# Mutational analysis of a minibinder against the repressor AllR

The target was the HTH-type transcriptional repressor AllR from Enterobacterales: MHFVSAPFFAVNIYRSLMLGLALAPPHATGRFYDPQYGRFRIQVMNMSEADIQHGSVKVKESSPTERAFEALEMLSRRPNFTVSDVMVELDLPKTSAHRLVNNLEAFGYLENGIESGKYQAGQRLLELALGVLSSSIYQSPVHSLLMELARKTDETCSLGIIKGADVIYVDSAKSKSPLTLYFERGHKAPLHCTSSGRIFLANMPDKLLEAYLLSGPWEQVTPNTIIDPDHLKREVIKTRETGYAINDSEFVVGVVGAAVPVFDNEQNVIACLSLSAPHVRKNLNDMVNLITLLQATSDKITRVMFGA

The starting design was a 72-residue minibinder: MDRFWEAQWALLRIVIDAIERRFRRRGDDRDRNRRLEEFAERFFRRPSPAWWPFIVFWLRDFLEDRRDRRRW

Predicted structure:
Amino acid sequence: MHFVSAPFFAVNIYRSLMLGLALAPPHATGRFYDPQYGRFRIQVMNMSEADIQHGSVKVKESSPTERAFEALEMLSRRPNFTVSDVMVELDLPKTSAHRLVNNLEAFGYLENGIESGKYQAGQRLLELALGVLSSSIYQSPVHSLLMELARKTDETCSLGIIKGADVIYVDSAKSKSPLTLYFERGHKAPLHCTSSGRIFLANMPDKLLEAYLLSGPWEQVTPNTIIDPDHLKREVIKTRETGYAINDSEFVVGVVGAAVPVFDNEQNVIACLSLSAPHVRKNLNDMVNLITLLQATSDKITRVMFGA
Amino acid sequence: MDRFWEAQWALLRIVIDAIERRFRRRGDDRDRNRRLEEFAERFFRRPSPAWWPFIVFWLRDFLEDRRDRRRW
């Protein structure tokens, strides 16, 4: 039963979650709430029957643009639909419904599924949805903490994770200062020459660290880049002892970096909080003096992510 | 959870559903289905806006890996 129950159990939990999205009340089901979208449709539905004059209802002729959005909005209520569904829900003739669906498919917003005539979200629609989800990062409590750190230090700060042999920055906050170094979300940086990378190297299991050291020597990105595995190992050991990393122009000439780990509730490193400054504004000693503030911010990140 | 975040979680659920349907169409990507199921279990069981930068990254990385796997 062990082999069958594990995959089966996971699928059933996922199916229950998907059904919950489809059947639960709007606030609980994750019914997409868009004030413009919902308000527009609710406004129409909230008109009295007397205002509409039941039996002589003034059919509001939707523009082609309005119909396109109404068709896409059907996917908020169901996983797929047919041209017949569009005909019924949008009150369109067959030819008009076919043309609408074909246009949306041609633009990449719909795609035909394996089942003939059943349309689902296309790649372009998924990418749009991910863009909307990405913009909500600015409202996250974690982003607010990064903004506060950037304000207090007047330097750019970033939150990174490890993936393979790279640091990937998942969020950043700019300062108001000129000469600002900003790493966009999704930007990759090498482990060997970044303060964030050194934090991850210092906190990975010894077996993985040794495997990474065997992949050296690495690219020399600046004159200060550490490319020798024995030298990098010595710096990683120092970082284990201090609990923070300082970077002096190893990745970008004239840029000083500082980084501290971000922990979960079990003392595992899940991310790295970093600060970058041009050397003309902050020297190495200035960055060391900011480590306590970075560590305090890291602790706040842990609290908002894992609760207190 | 305020209404803004309720809407974001709702959109996320719709996106995850759409992605899984595309994988089921291919029929045999068991490892990706398992990762998507683990993602859903982790983040929908106890929703928190604090996780949002990680959620968005993980989901985008998951989709990017699908598009680029032919090069691997």
């Amino acid at each position: 039963m062990h082999f069958v129950s594990a995959p089966f159990f996971a699928v059933n939990i996922y199916r229950s979650l998907m059904l919950g999205l489809a059947l639960a009340p709007p606030h609980a089901t994750g019914r997409f709430y868009d004030p413009q979208y919902g308000r527009f449709r609710i406004q129409v539905m909230n008109m009295s029957e007397a205002d509409i004059q039941h039996g002589s209802v003034k059919v509001k002729e939707s523009s082609p643009t309005e119909r396109a959005f109404e068709a896409l909005e059907m996917l908020s209520r169901r996983p797929n639909f047919t041209v017949s569904d569009v005909m019924v829900e949008l009150d369109l003739p067959k030819t008009s419904a076919h043309r609408l669906v074909n246009n949306l498919e041609a633009f990449g917003y719909l795609e035909n599924g394996i089942e003939s005539g059943k349309y689902q979200a296309g790649q372009r629609l998924l990418e749009l949805a991910l863009g909307v989800l990405s913009s909500s990062i600015y409202q996250s409590p974690v982003h607010s903490l990064l903004m506060e750190l950037a304000r207090k230090t007047d330097e750019t700060c970033s939150l990174g994770i490890i993936k393979g042999a790279d640091v990937i920055y998942v969020d950043s906050a700019k300062s108001k200062s000129p000469l600002t170094l900003y790493f966009e979300r999704g930007h990759k940086a090498p482990l060997h020459c970044t303060s964030s990378g050194r934090i991850f190297l210092a906190n990975m299991p010894d077996k993985l660290l040794e495997a990474y050291l065997l992949s050296g020597p690495w690219e020399q990105v600046t004159p200060n880049t550490i490319i020798d595995p024995d030298h990098l190992k010595r710096e990683v050991i120092k970082t284990r002892e201090t609990g923070y990393a300082i970077n002096d122009s190893e990745f970008v000439v004239g840029v000083v970096g500082a980084a501290v780990p971000v922990f979960d509730n079990e003392q595992n490193v899940i991310a790295c909080l970093s600060l970058s400054a041009p050397h003309v504004r902050k020297n190495l000693n200035d960055m060391v003096n900011l480590i306590t503030l970075l560590q305090a911010t890291s602790d706040k990140i842990t609290r908002v992510m894992f609760g207190a | 959870m305020d209404r803004f975040w309720e809407a974001q979680w709702a959109l996320l659920r719709i996106v995850i559903d759409a992605i899984e349907r595309r994988f089921r169409r291919r029929g045999d990507d068991r490892d990706r289905n398992r990762r998507l199921e683990e993602f859903a279990e982790r983040f929908f069981r106890r929703p928190s806006p604090a996780w949002w930068p990680f959620i968005v990254f993980w989901l985008r990385d998951f989709l990017e890996d699908r598009r680029d796997r032919r090069r691997w």

Helix 1 of the binder initially lay along target residues L126 to S140 and reached target E111, while helix 3 covered a largely hydrophobic surface including target I137, I161, V170 and M305. All structures and mutational effects were inferred from computational predictions rather than measured. Each round mutated the baseline, meaning the best design up to that point. Residues belong to the binder unless assigned to the target.

## Round 1: E6D/L11Y

With E6D/L11Y introduced, the predicted verdict for binding was impairment. Position 6 made no lasting contact in either form. L11 lay against target V132 and L133; tyrosine kept these and added target A129, but the binder shifted and R22 lost its salt bridge to target E111. The larger ring may have displaced helix 1.

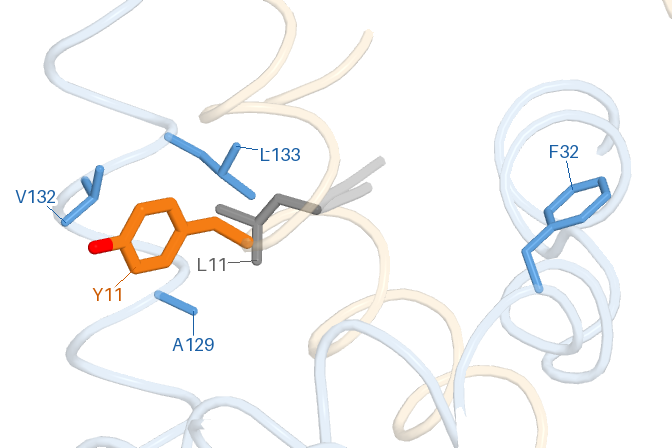
L11Y near target A129, V132 and L133, with the old side chain gray, the new one orange and target residues blue. These views use one predicted model apiece and draw its polar contacts as dashes; only those that persist from model to model count as bonds in the text.

## Round 2: W52Y/F57M

W52Y/F57M amounted to a large predicted setback. In helix 3, Y52 preserved the tryptophan's packing and its hydrogen bond to the backbone of target L133. M57 kept target I168 and V170 but exchanged target I161 for R185 and G186. A flexible chain may fill this hydrophobic patch less well than a ring, although neither mutation was tested alone.

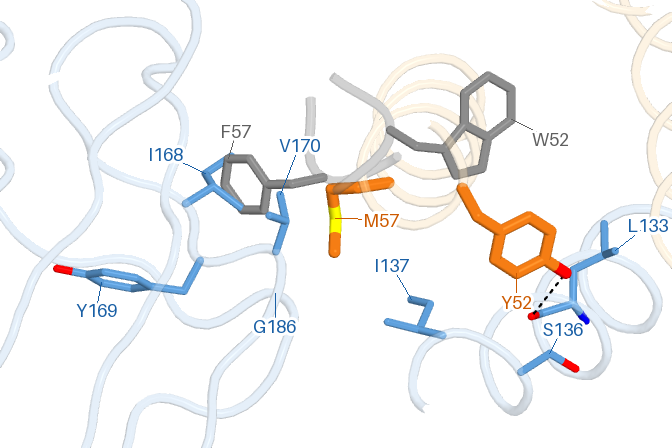
W52Y/F57M with target L133, I137, I168 and V170.

## Round 3: F4R/A50G

The F4R/A50G variant was predicted to bind far more loosely than the baseline. F4 had rested on target S136 and Q139, and A50 on target V304 and M305. The variant could not be placed reliably, so its contacts are unknown. Loss of the aromatic ring and glycine's tendency to loosen helices are both plausible causes.

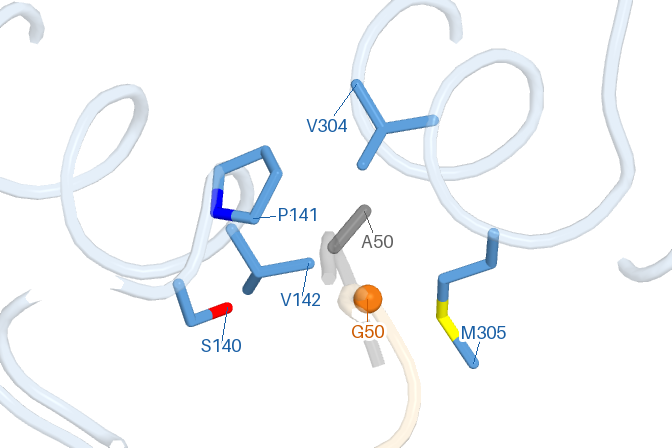
A50G near target P141, V304 and M305.

## Round 4: Q8D/A10V

Against the target, Q8D/A10V performed far worse than the baseline in the prediction. Q8 had hydrogen-bonded to target S136, whereas A10 had no regular partner. No dependable binding geometry emerged, so it is only conjecture that the shorter, charged aspartate could not maintain that bond.

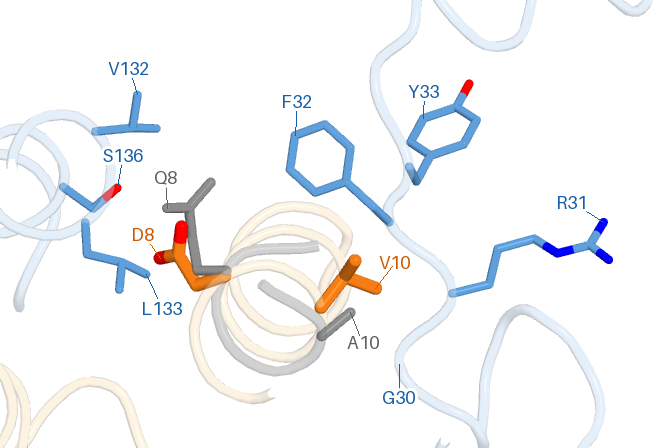
Q8D/A10V laid onto the earlier design's pose, with target F32, V132, L133 and S136.

## Round 5: A7W/R22W

The affinity of A7W/R22W was estimated to be lower than that of the baseline. W7 found a new contact with target M47, but W22 gave up the arginine's salt bridge to target E111, hydrogen bond to target Q123 and packing against target L126. These losses probably outweighed the added hydrophobic contact.

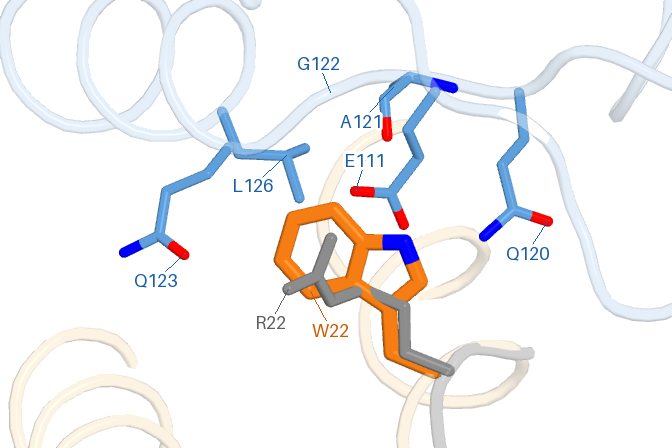
R22W with target E111, Q123 and L126, the old binder laid onto the new pose.

## Round 6: R24Y/E37I

According to the structural model, R24Y/E37I decreased binding. Neither original residue consistently touched the target. Y24 remained free, and I37 in helix 2 only grazed target L17. The binder moved, but the contacts did not explain the decline.

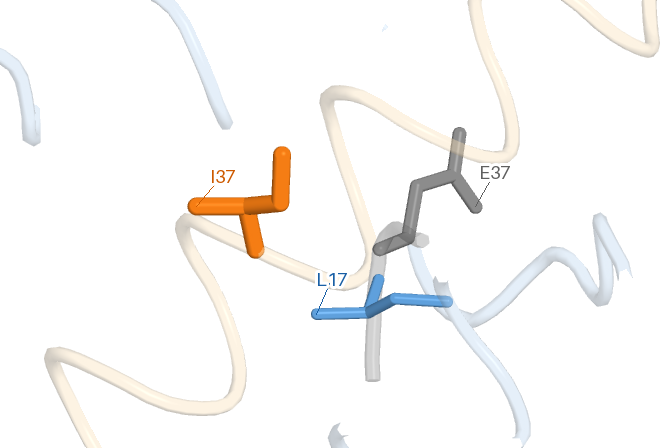
E37I near target L17, the old binder laid onto the new pose.

## Round 7: D17H/L36F

With D17H/L36F introduced, the predicted verdict was improvement, and both mutations entered the baseline. D17 had lacked a stable partner, whereas H17 lay against target loop residues R78 and P79. As the binder shifted, R13 hydrogen-bonded to the backbone of target S76 and I14 met target L75. The flat imidazole ring probably suited this loop, although F36, which stayed off the interface, may have helped indirectly.

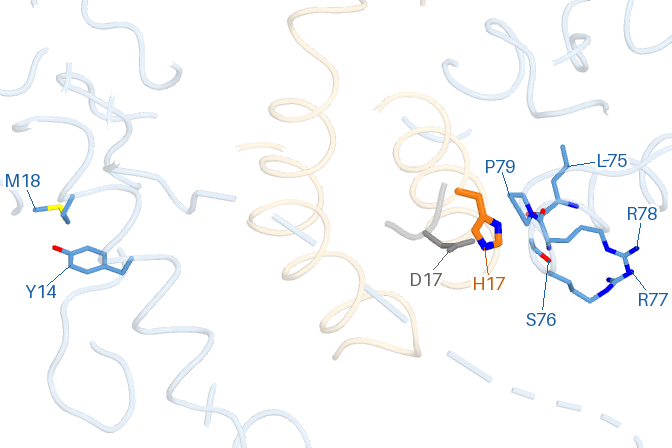
D17H beside target L75, S76, R77, R78 and P79.

## Round 8: R60I/W72R

R60I/W72R amounted to a neutral change in predicted binding and was not retained. R60 had hydrogen-bonded to target S134, while isoleucine merely brushed target L130 and S134. Terminal position 72 remained unengaged. The hydrogen bond thus appeared dispensable, or was offset by new packing such as that of I14 on target L125.

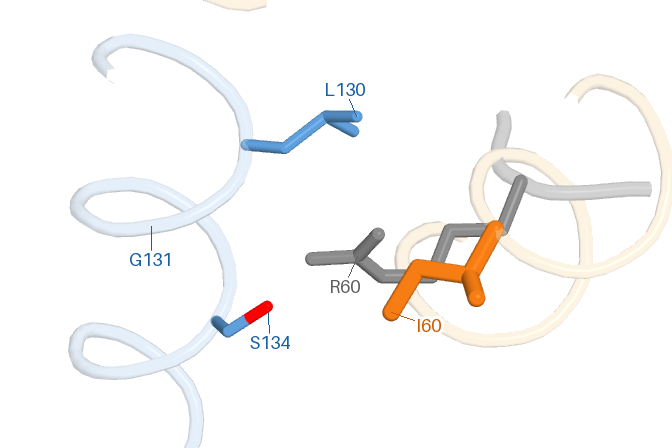
R60I with target L130, G131 and S134.

## Round 9: A18S/V56L

The A18S/V56L variant was expected to bind much more loosely than the baseline. Position 18 still touched target L126, and position 56 still touched target L133, S134 and I137, so the contacts explained little. A hydroxyl beside leucine may have been unfavorable, or the bulkier L56 may have nudged helix 3, where F54 lost target V170.

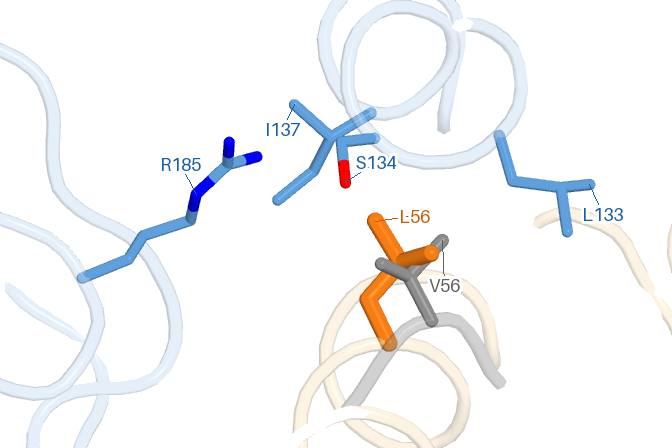
V56L against target L133, S134 and I137.

## Round 10: F4N/L11F

Against the target, the modelled F4N/L11F variant performed far worse than the baseline. N4 lost the ring's contacts with target S136 and Q139, while F11 retained target A129, V132 and L133. W52 also lost its hydrogen bond to the target backbone. Together with rounds 1 and 3, this suggested a preference for phenylalanine at position 4 and leucine at 11, though neither was isolated.

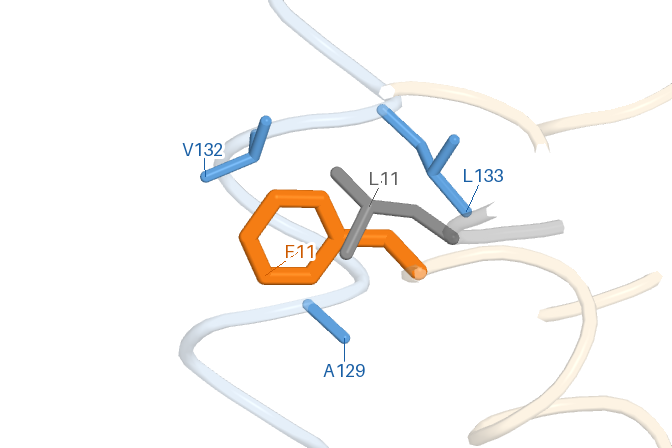
L11F with target A129, V132 and L133, the old binder laid onto the new pose.

## Round 11: H17F/F57Y

The affinity of H17F/F57Y was estimated to be higher than that of the baseline, and both mutations were carried forward. F17 kept target R78 and P79 and added target F40 and R77, while neighboring I16 also reached target F40. Y57 preserved the packing on target I161, I168 and V170. The broader nonpolar contact at position 17 offered the likelier explanation, without excluding a contribution from the tyrosine.

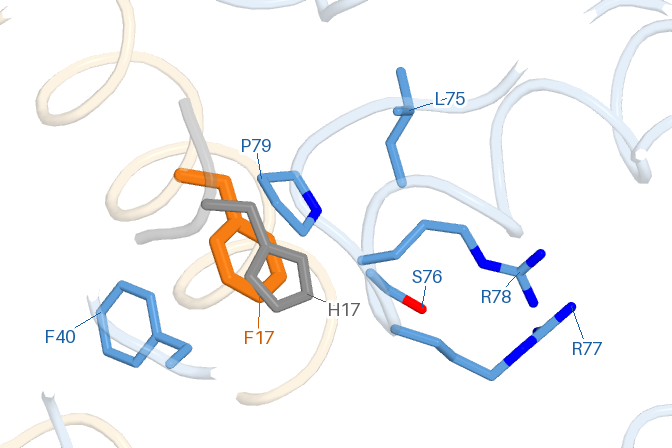
H17F among target F40, R77, R78 and P79.

## Round 12: F17H/R21Q

According to the model, F17H/R21Q weakened binding. H17 hydrogen-bonded to the backbone of target L75 and R78, and Q21 kept target Q120 while adding a hydrogen bond to target N80. However, positions 16 and 17 both lost target F40. New hydrogen bonds, which must repay the cost of shedding water, apparently did not replace that nonpolar packing.

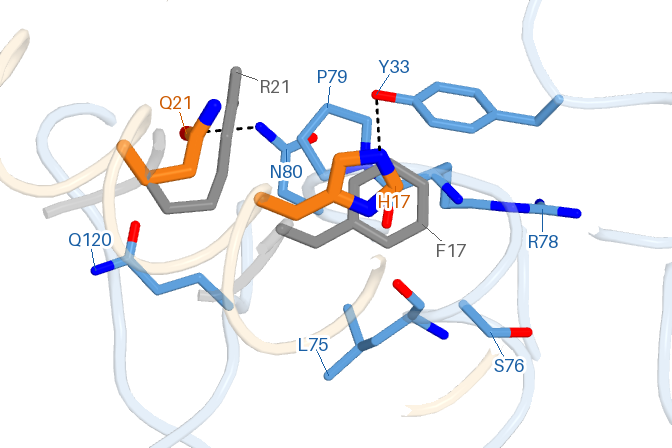
F17H/R21Q with target L75, R78, P79, N80 and Q120.

## Round 13: A10N/I14F

With A10N/I14F introduced, the computed verdict was severe impairment. A10 had only skimmed target S76, and N10 instead met target M45. F14 retained target L75 and L125 but traded target S76 for A129, and R13 lost its hydrogen bond to target S76. The larger side chains may have levered helix 1 away from this segment.

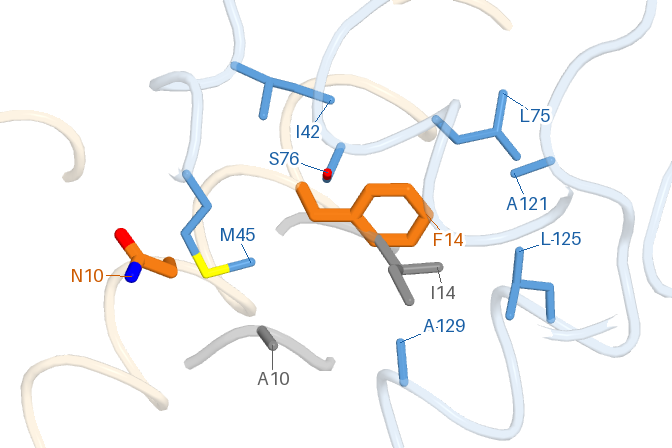
A10N/I14F with target M45, L75, S76, L125 and A129.

## Round 14: V15A/R32D

V15A/R32D was, in sum, predicted to be neutral, and the baseline stood. V15 had contacted target L126, A129, L130 and L133, whereas alanine scarcely reached the leucines. Position 32 had no steady partner with either charge. The valine's packing therefore seemed less important than its extent suggested.

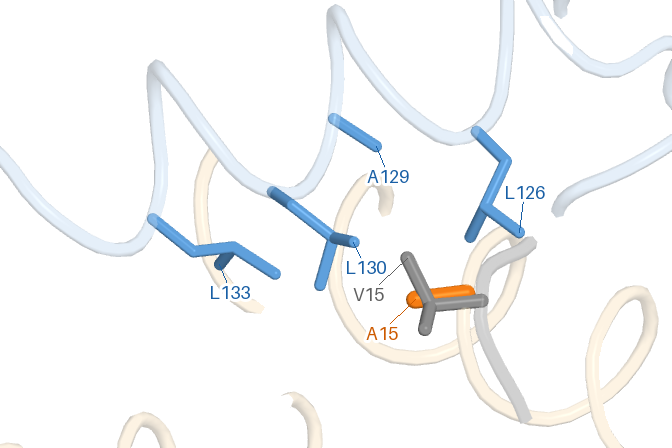
V15A facing target L126, A129, L130 and L133.

## Round 15: F17H/R25Q

The F17H/R25Q variant was predicted to be a far looser binder than the baseline. H17 again lost target F40. Q25 stayed against target I114 but lacked the arginine's salt bridge to target E111 and hydrogen bond to the backbone of target N112. The steeper decline than in round 12, which shared F17H, suggested that a long, positive side chain mattered at position 25.

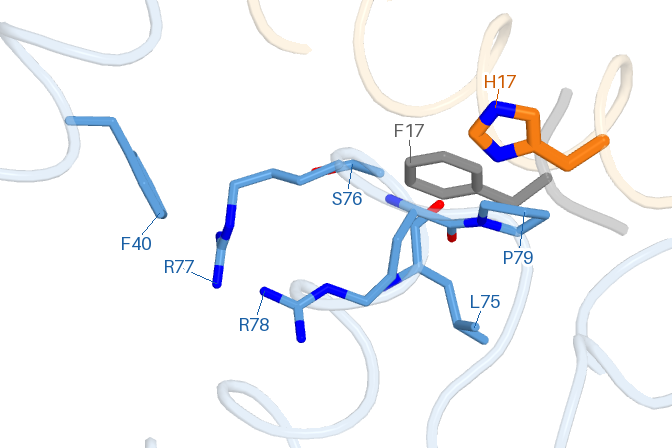
F17H near target F40, L75, R78 and P79.

## Round 16: R21Q/F39A

Against the target, R21Q/F39A was computed to perform worse than the baseline. Q21 kept target Q120 and added target P79, while truncating F39 removed its contact with target M18. Elsewhere in helix 2, E37 lost target Y33 and A40 lost target F40. Poorer seating of this helix was plausible, but R21Q, also present in round 12, could have contributed.

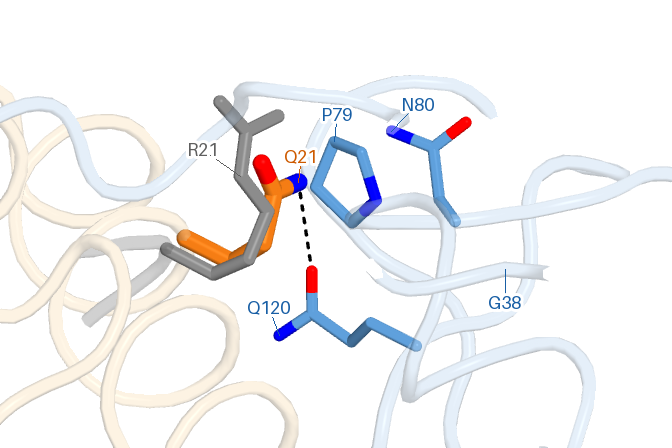
R21Q with target P79, N80 and Q120.

## Round 17: F44Y/R71Q

The estimated affinity of F44Y/R71Q fell below that of the baseline. F44 in helix 2 had leaned on target F40, whereas tyrosine met target D34, and I16 also lost target F40. Position 71 stayed out of contact. The added hydroxyl may have drawn the ring out of a nonpolar cluster.

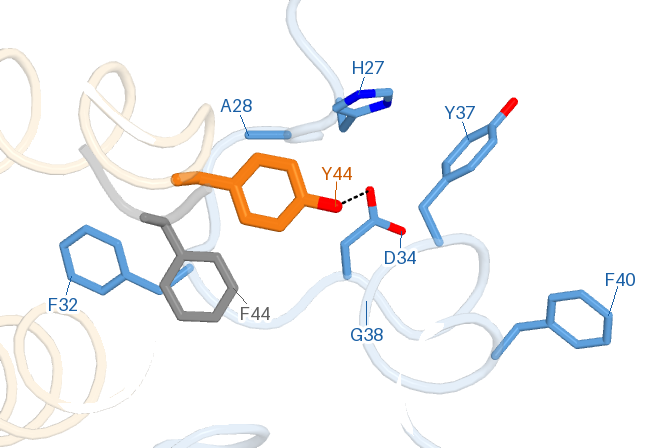
F44Y near target D34, Y37 and F40.

## The final design: D17F/L36F/F57Y

The best design arose in round 11 and was predicted to bind far better than the starting design, with a confidently modelled interface.

Its sequence was: MDRFWEAQWALLRIVIFAIERRFRRRGDDRDRNRRFEEFAERFFRRPSPAWWPFIVYWLRDFLEDRRDRRRW

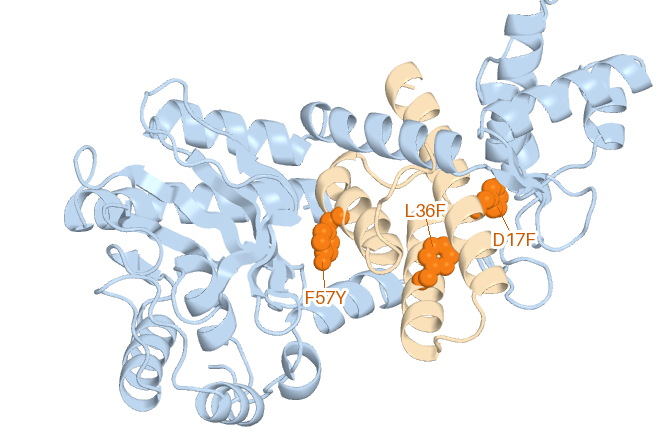
The final complex, with the target pale blue, the binder pale orange and the side chains changed by D17F/L36F/F57Y as orange spheres.

## What AllR wants from a binder

In helix 1, the predictions favored a nonpolar aromatic ring at position 17, against target F40 and R77 to P79, and arginines at 22 and 25 beside target E111. They also favored keeping phenylalanine at 4, a hydrogen-bonding glutamine at 8 and aliphatic side chains at 11 and 14. In helix 2, phenylalanines at 39 and 44 were preferred against target M18 and F40. Helix 3 covered the hydrophobic surface with W51, W52, P53 and F54, and fared best with compact A50 and V56 and an aromatic residue at 57.

The predictions disfavored enlarging positions 11, 14 or 56, removing the positive charges near target E111, and exchanging packing on target F40 for polar contacts. Positions 15 and 60 appeared more tolerant. Because every round paired its mutations, these preferences for individual positions remain inferences.